# A minibinder against a Prevotella helicase-associated domain

The surface covered in this study belongs to a helicase-associated domain-containing protein from an unclassified Prevotella. It consists mostly of loops, one in the first half of the chain and one at the C-terminus, with neighbouring stretches of helix. The binder is a helical protein of 94 residues.

Target sequence: MARNREESWDAMYQLAVAYVMEHHQMPAKSNKEYANILNWWKYNRKKYNQGTLNNSHAEKLIELSKMRTIHELH

Starting binder sequence: GFLRIVSKIRELFKEKAKGNEEMAEIAAEIGIKFLKKIKKKIAKMSLDDLADEAYEFLSEVKKNLKGYKGYIKFAKDAAVVYYENLKELKKEKQ

This is the structural model for those sequences.
Amino acid sequence: MARNREESWDAMYQLAVAYVMEHHQMPAKSNKEYANILNWWKYNRKKYNQGTLNNSHAEKLIELSKMRTIHELH
Amino acid sequence: GFLRIVSKIRELFKEKAKGNEEMAEIAAEIGIKFLKKIKKKIAKMSLDDLADEAYEFLSEVKKNLKGYKGYIKFAKDAAVVYYENLKELKKEKQ
């Protein structure tokens, strides 16, 4: 049984939050263990910058970005 | 250009290191190495790309300075300095 897209998005969001709360940054490019978090972040940031991310997801990305040492989200 | 940004980074890292010359020099060598990798393409990099590079720099500095007194705060401060100077270099190359 496939998880719906919203549940999958939220699952990745929760993983990203846990990582950033602990490390205050997204995983490094060389971190193969957490590459899924980094790839998820880059994909959603692209959609945010294009204006194609829904408002609920955009708000979550902003809050996630604020937890990082360098907050750069347009 | 490039050499001016390198000089500026060295000076600012010394300020952030608060007299720990070894921390400042290690961070500067890492920053210069990373700058050399991106200098030809920096004009075409987005601000998001520059922030990603600053986080790679932060990760590398923390790894190389583990054990120094105050290294985590210094690494974060240095990463902010590095990011601001990447933006300046990008602007000069456009």

All structures and binding effects here are computed rather than measured, so they may be mistaken. Each trial mutates the parent, the best binder so far, and is compared with it. The starting binder has no reliably modelled position on the target.

## 1. Position 76

Changing K to E at position 76, in the binder's fourth helix, is predicted to boost binding greatly. The binder now settles into a definite orientation, with E76 hydrogen bonding to the target's H24 and resting against its T69.

There are no dependable earlier contacts for comparison. A carboxylate can accept a hydrogen bond from histidine, however, and probably suits this generally basic surface better than lysine does. The mutant becomes the parent.

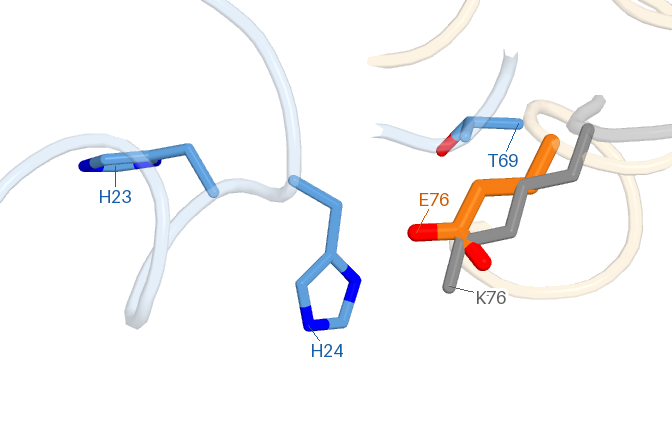
K to E at position 76 beside the target's H23, H24 and T69, with the old side chain in gray, the new one in orange and target residues in blue. The close-ups each come from a single predicted structure, whose polar contacts are dashed; the text counts only contacts that most of the models share.

## 2. Positions 55 and 62

Two mutations in the third helix, Y to D at position 55 and K to R at position 62, are together predicted to improve binding by a large margin. The tyrosine lay against the target's Q25, R68 and I70 and hydrogen bonded to the I70 backbone. The smaller aspartate forms a salt bridge with R68, while its backbone bonds to Q25. R62 keeps the lysine's hydrogen bonds to the target's Q25 and H23 backbone.

The binder's A54, L58 and E76 also gain packing against the target's I70, T69 and H24, respectively. Removing a bulky ring may let the helix sit closer, although neither mutation is tested alone. Both are carried forward.

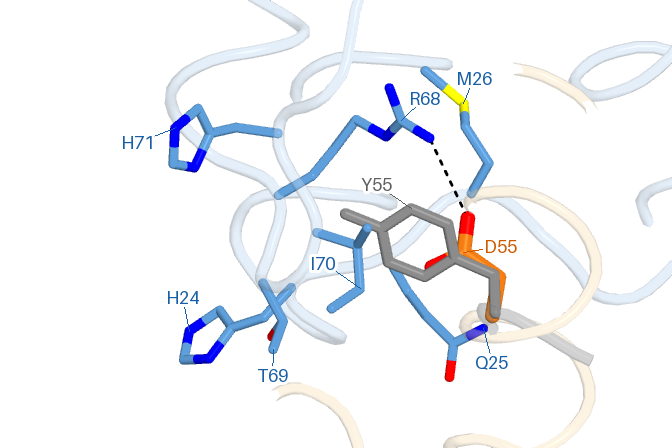
Y to D at position 55, shown with target residues including Q25, R68 and I70.

## 3. Positions 48 and 76

With D to E at position 48 in the third helix and E to L at position 76 in the fourth, the predicted effect is strongly negative. The model no longer places the binder with any certainty.

In the parent, D48 forms a salt bridge with the target's R45, hydrogen bonds to N49 and the H74 backbone, and packs against R45 and H74. Glutamate keeps the charge but reaches further, while leucine at 76 cannot hydrogen bond to the target's H24. Either change could unsettle the complex, and the parent stays.

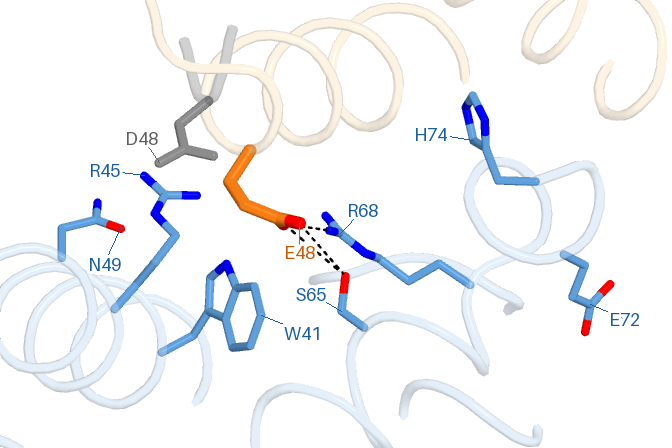
D to E at position 48, with target residues including R45, N49 and H74.

## 4. Positions 48 and 58

The combination of D to R at position 48 and L to N at position 58, both in the third helix, is predicted to impair binding. R48 still touches the target's R45 and H74, but the salt bridge and hydrogen bonds give way to two positive charges side by side. N58 gains a hydrogen bond to the target's Q25 while losing the leucine's contact with T69.

The binder's R62 also loses its bond to Q25, and L47 and A54 lose their packing. Charge repulsion and a poorer nonpolar fit are both plausible causes. Neither mutation is kept.

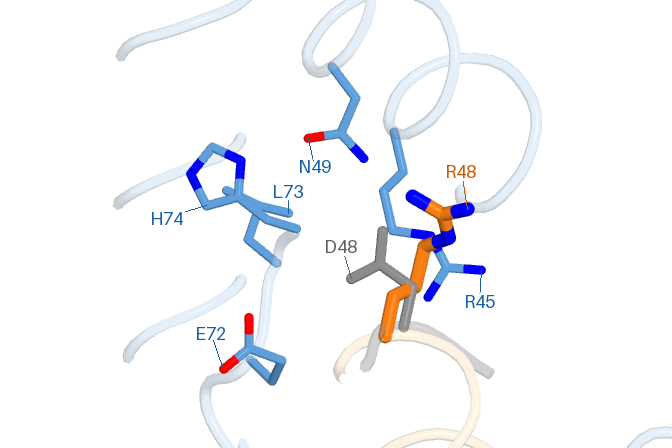
D to R at position 48, near the target's R45, N49 and H74.

## 5. Positions 48 and 83

Pairing D to E at position 48 with Y to L at position 83, in the fourth helix, is predicted to diminish binding sharply. Here E48 preserves the salt bridge to the target's R45 and the hydrogen bond to N49, and bonds to H74 backbone to backbone. Y83 packed against the target's I70 and E72 and hydrogen bonded to E72; leucine reaches only I70.

Losing the tyrosine's ring and hydroxyl is a likely cost, but the longer acid may contribute, as the binder's neighbouring L47 slips off the target's H74. The parent is retained.

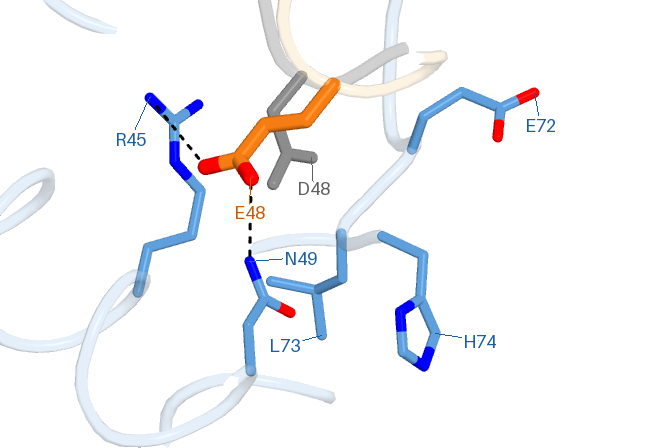
D to E at position 48, alongside the target's R45, N49, E72, L73 and H74.

## 6. Position 56

Mutating E to K at position 56, in the third helix, is predicted to impair binding. The glutamate lay against the target's A28 and K29 and accepted a hydrogen bond from the K29 backbone. The lysine makes no lasting contact.

A lysine side chain cannot accept that bond, and its charge matches that of K29, which suggests why this loop favors the acid. E56 stays.

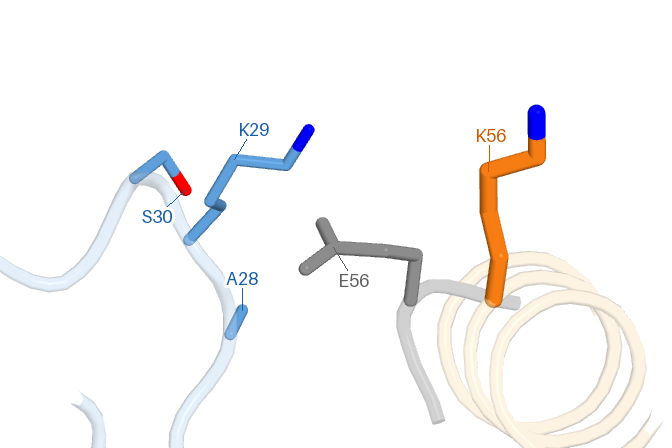
E to K at position 56, next to the target's A28, K29 and S30.

## 7. Position 18

Changing K to G at position 18 is predicted to leave binding essentially unchanged. The site is in a binder loop, and neither residue engages the target consistently, which probably explains the indifference. The mutation is not adopted.

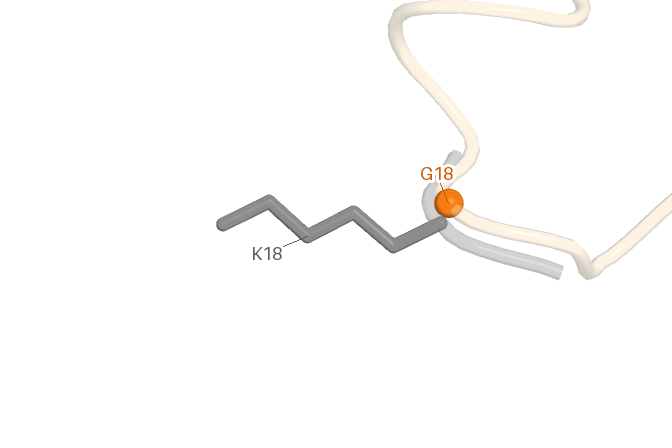
K to G at position 18, with no target residue near enough to draw.

## 8. Positions 59 and 83

For S to V at position 59 in the third helix with Y to R at position 83 in the fourth, the predicted effect is heavily negative. The serine's backbone hydrogen bonded to the target's Q25, whereas valine only grazes Q25 and A28. R83 keeps contact with the target's I70 and trades the tyrosine's packing and hydrogen bond at E72 for a salt bridge.

The binder's E76 also stops packing against the target's H24. A flexible arginine may be a poor substitute for a flat ring, or branched valine may fit badly against the loop. Both are discarded.

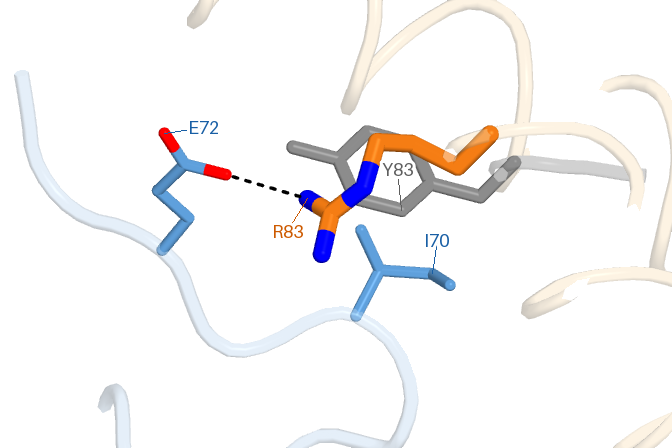
Y to R at position 83, facing the target's I70 and E72.

## 9. Positions 53 and 76

Together, E to F at position 53 in the third helix and E to A at position 76 are predicted to diminish binding greatly. E53 only brushed the target's K29, and phenylalanine finds no stable partner. Alanine at 76 loses the hydrogen bond and packing with the target's H24 and scarcely reaches T69.

Further away, the binder's A54 parts from the target's I70, and its D55 from R68. Given the first trial, removing E76 is the likelier cause, though losing an acid near K29 could add to it. The parent stands.

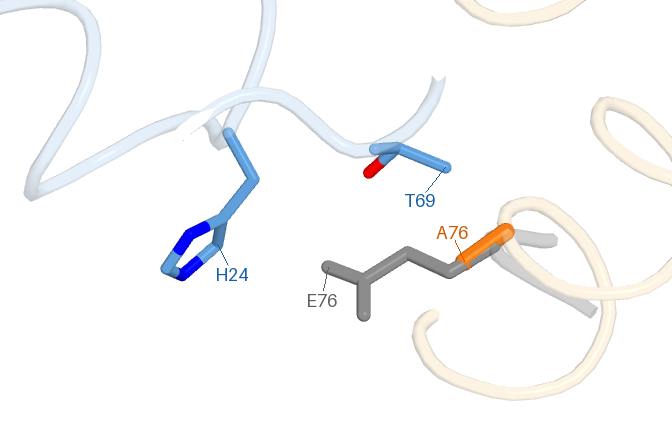
E to A at position 76, with the target's H24 and T69.

## 10. Positions 58 and 62

Introducing L to I at position 58 and R to I at position 62 is predicted to impair binding severely. I58 contacts the target's Q25 and T69 as leucine did. I62 has no polar side-chain group, so the arginine's hydrogen bonds to the target's Q25 and H23 backbone disappear.

The binder's D55 loses its backbone bond to Q25 too, while D52 gains a salt bridge with the target's R68. The contacts point mainly to position 62, without clearing the branched residue at 58. Neither is carried forward.

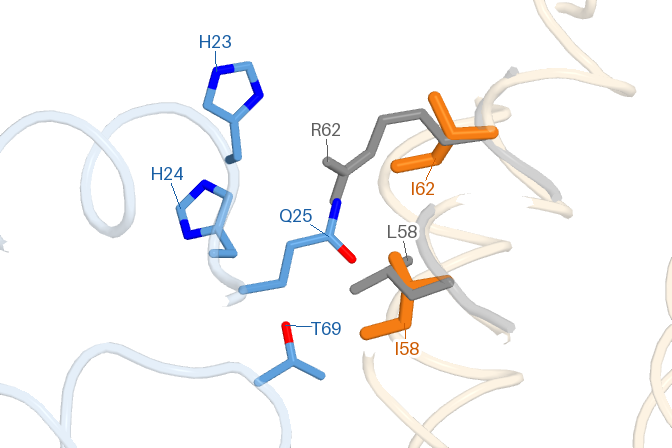
L to I at position 58 and R to I at position 62, by the target's H23, H24, Q25 and T69.

## 11. Position 41

The predicted effect of K to N at position 41 is neutral. This site lies in the binder's second helix, where neither side chain has a persistent target contact to gain or lose. The parent is unchanged.

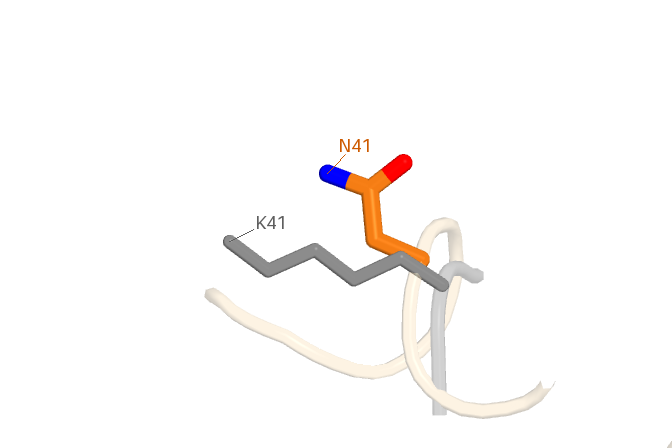
K to N at position 41, too far from the target for any of its residues to appear.

## 12. Positions 34 and 51

Combining F to L at position 34 in the second helix with A to V at position 51 in the third is predicted to improve binding. Neither residue at 34 contacts the target steadily. A51 only skimmed the target's R68, I70 and E72, whereas valine packs against I70, a natural nonpolar partner.

The binder's E56 exchanges its packing on the target's A28 and K29 for hydrogen bonds to the side chain and backbone of S30. Less favorably, the binder's D55 loses its salt bridge to R68, and its E84 approaches the target's like-charged E72. Better filling at 51 may explain the gain, but L34 could act through the binder's fold. Both enter the new parent.

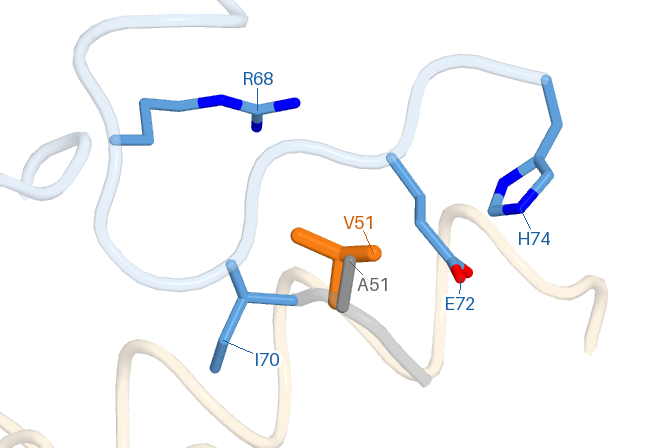
A to V at position 51, among the target's R68, I70, E72 and H74.

## 13. Positions 55 and 59

D to E at position 55, together with S to R at position 59, is predicted to diminish binding markedly. E55 keeps the backbone bond to the target's Q25, packs against it and restores the R68 salt bridge. R59 packs against Q25 and A28, which serine hardly touched, and both new residues bond to the target's M26 backbone.

Meanwhile the binder's E53 loses a salt bridge to the target's K29, and E56 loses its bonds to the K29 and S30 backbone. The longer side chains may gain their own contacts by displacing this loop from its other partners. The parent is kept.

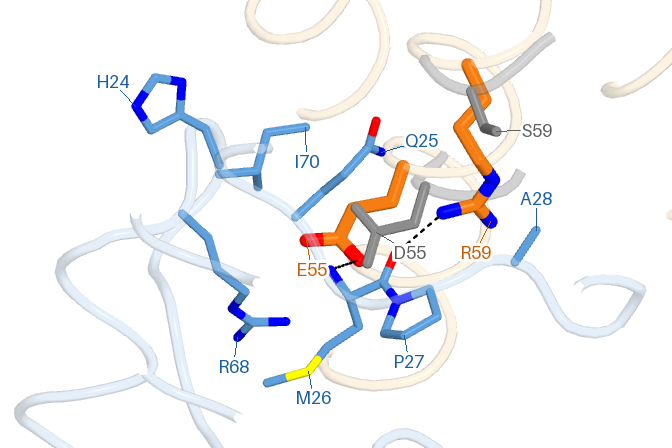
D to E at position 55 and S to R at position 59, with target residues including Q25, M26, A28 and R68.

## 14. Position 58

Shortening L to V at position 58 is predicted to impair binding. Leucine spans the target's Q25 and T69; valine makes only glancing contact with Q25. The binder's E76 also loses its packing against T69. Valine appears too short to fill the space between the two target loops, and L58 remains.

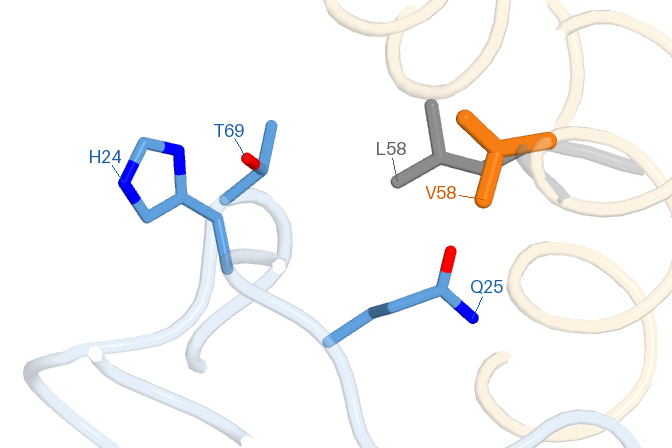
L to V at position 58, near the target's H24, Q25 and T69.

## 15. Positions 48 and 87

With D to Q at position 48 and K to R at position 87, in the fourth helix, the predicted effect is negative. Q48 hydrogen bonds to the target's R45 and the backbone of E72, L73 and H74, but lacks the aspartate's salt bridge and its bond to N49. R87 preserves the lysine's salt bridge with the target's E72.

Since position 87 changes little in its contacts, the missing charge at 48 is the more probable cause. Neither mutation is kept.

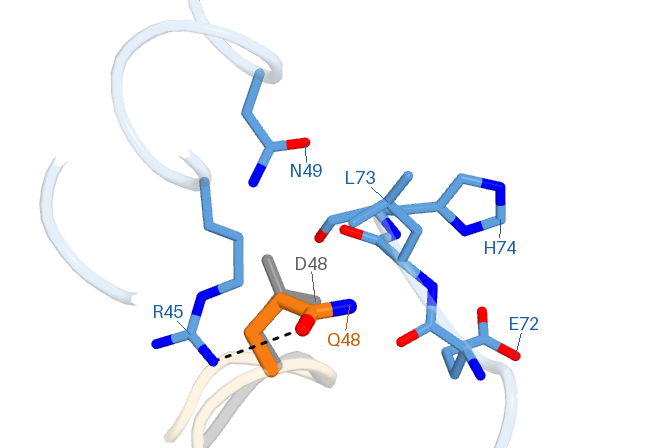
D to Q at position 48, beside the target's R45, N49, E72, L73 and H74.

## 16. Position 58

Enlarging L to F at position 58 is predicted to leave binding about the same. The ring keeps the leucine's contacts with the target's Q25 and T69 and also reaches H24. The site seems to have room for a larger nonpolar group without rewarding it, so the parent keeps leucine.

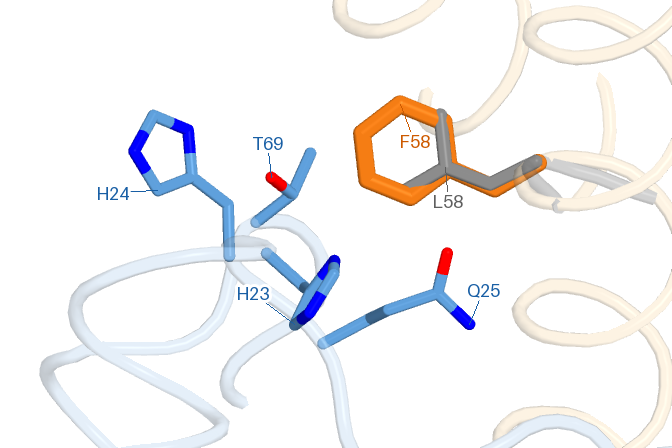
L to F at position 58, with the target's H23, H24, Q25 and T69.

## The resulting binder and what the target favors

The best design is the parent from trial 12. It carries F to L at position 34, A to V at position 51, Y to D at position 55, K to R at position 62 and K to E at position 76. It has a confidently modelled interface and is predicted to bind far better than the starting sequence.

Final binder sequence: GFLRIVSKIRELFKEKAKGNEEMAEIAAEIGIKLLKKIKKKIAKMSLDDLVDEADEFLSEVRKNLKGYKGYIKFAEDAAVVYYENLKELKKEKQ

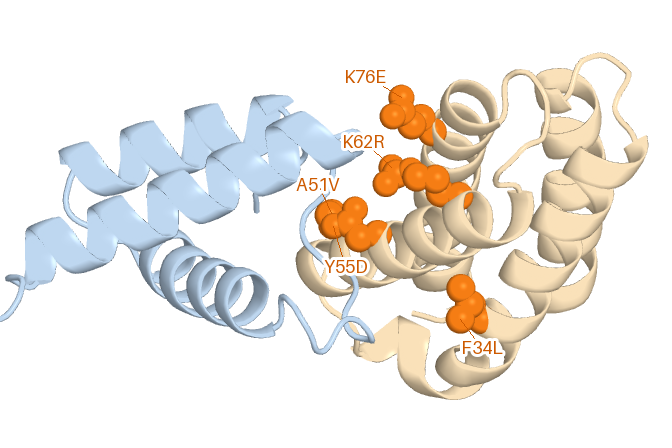
The whole final complex, with the target in pale blue, the binder in pale orange and side chains that differ from the start as orange spheres.

The predictions favor a binder whose third and fourth helices present well-placed acids. Single mutations support E76 at the target's H24 and E56 at the K29 and S30 loop, with glutamate preferred to lysine at both. Paired mutations suggest keeping the short acid D48 beside the target's R45, N49 and H74, and a long hydrogen-bond donor such as R62 at its H23 and Q25.

Nonpolar contact centres on the target's T69 and I70. Binder position 58 favors leucine or phenylalanine over valine, while V51, A54 and Y83 cover I70. Y83 also hydrogen bonds to the target's E72, which forms a salt bridge with the binder's K87. Positions 18 and 41, away from the interface, tolerate the changes tried.

The predictions argue against positive charge at binder positions 48, 56 and 76, and against removing the polar groups at 62, 76 and 83. They also disfavor lengthening 55 and 59 together, where new contacts come at the expense of existing ones.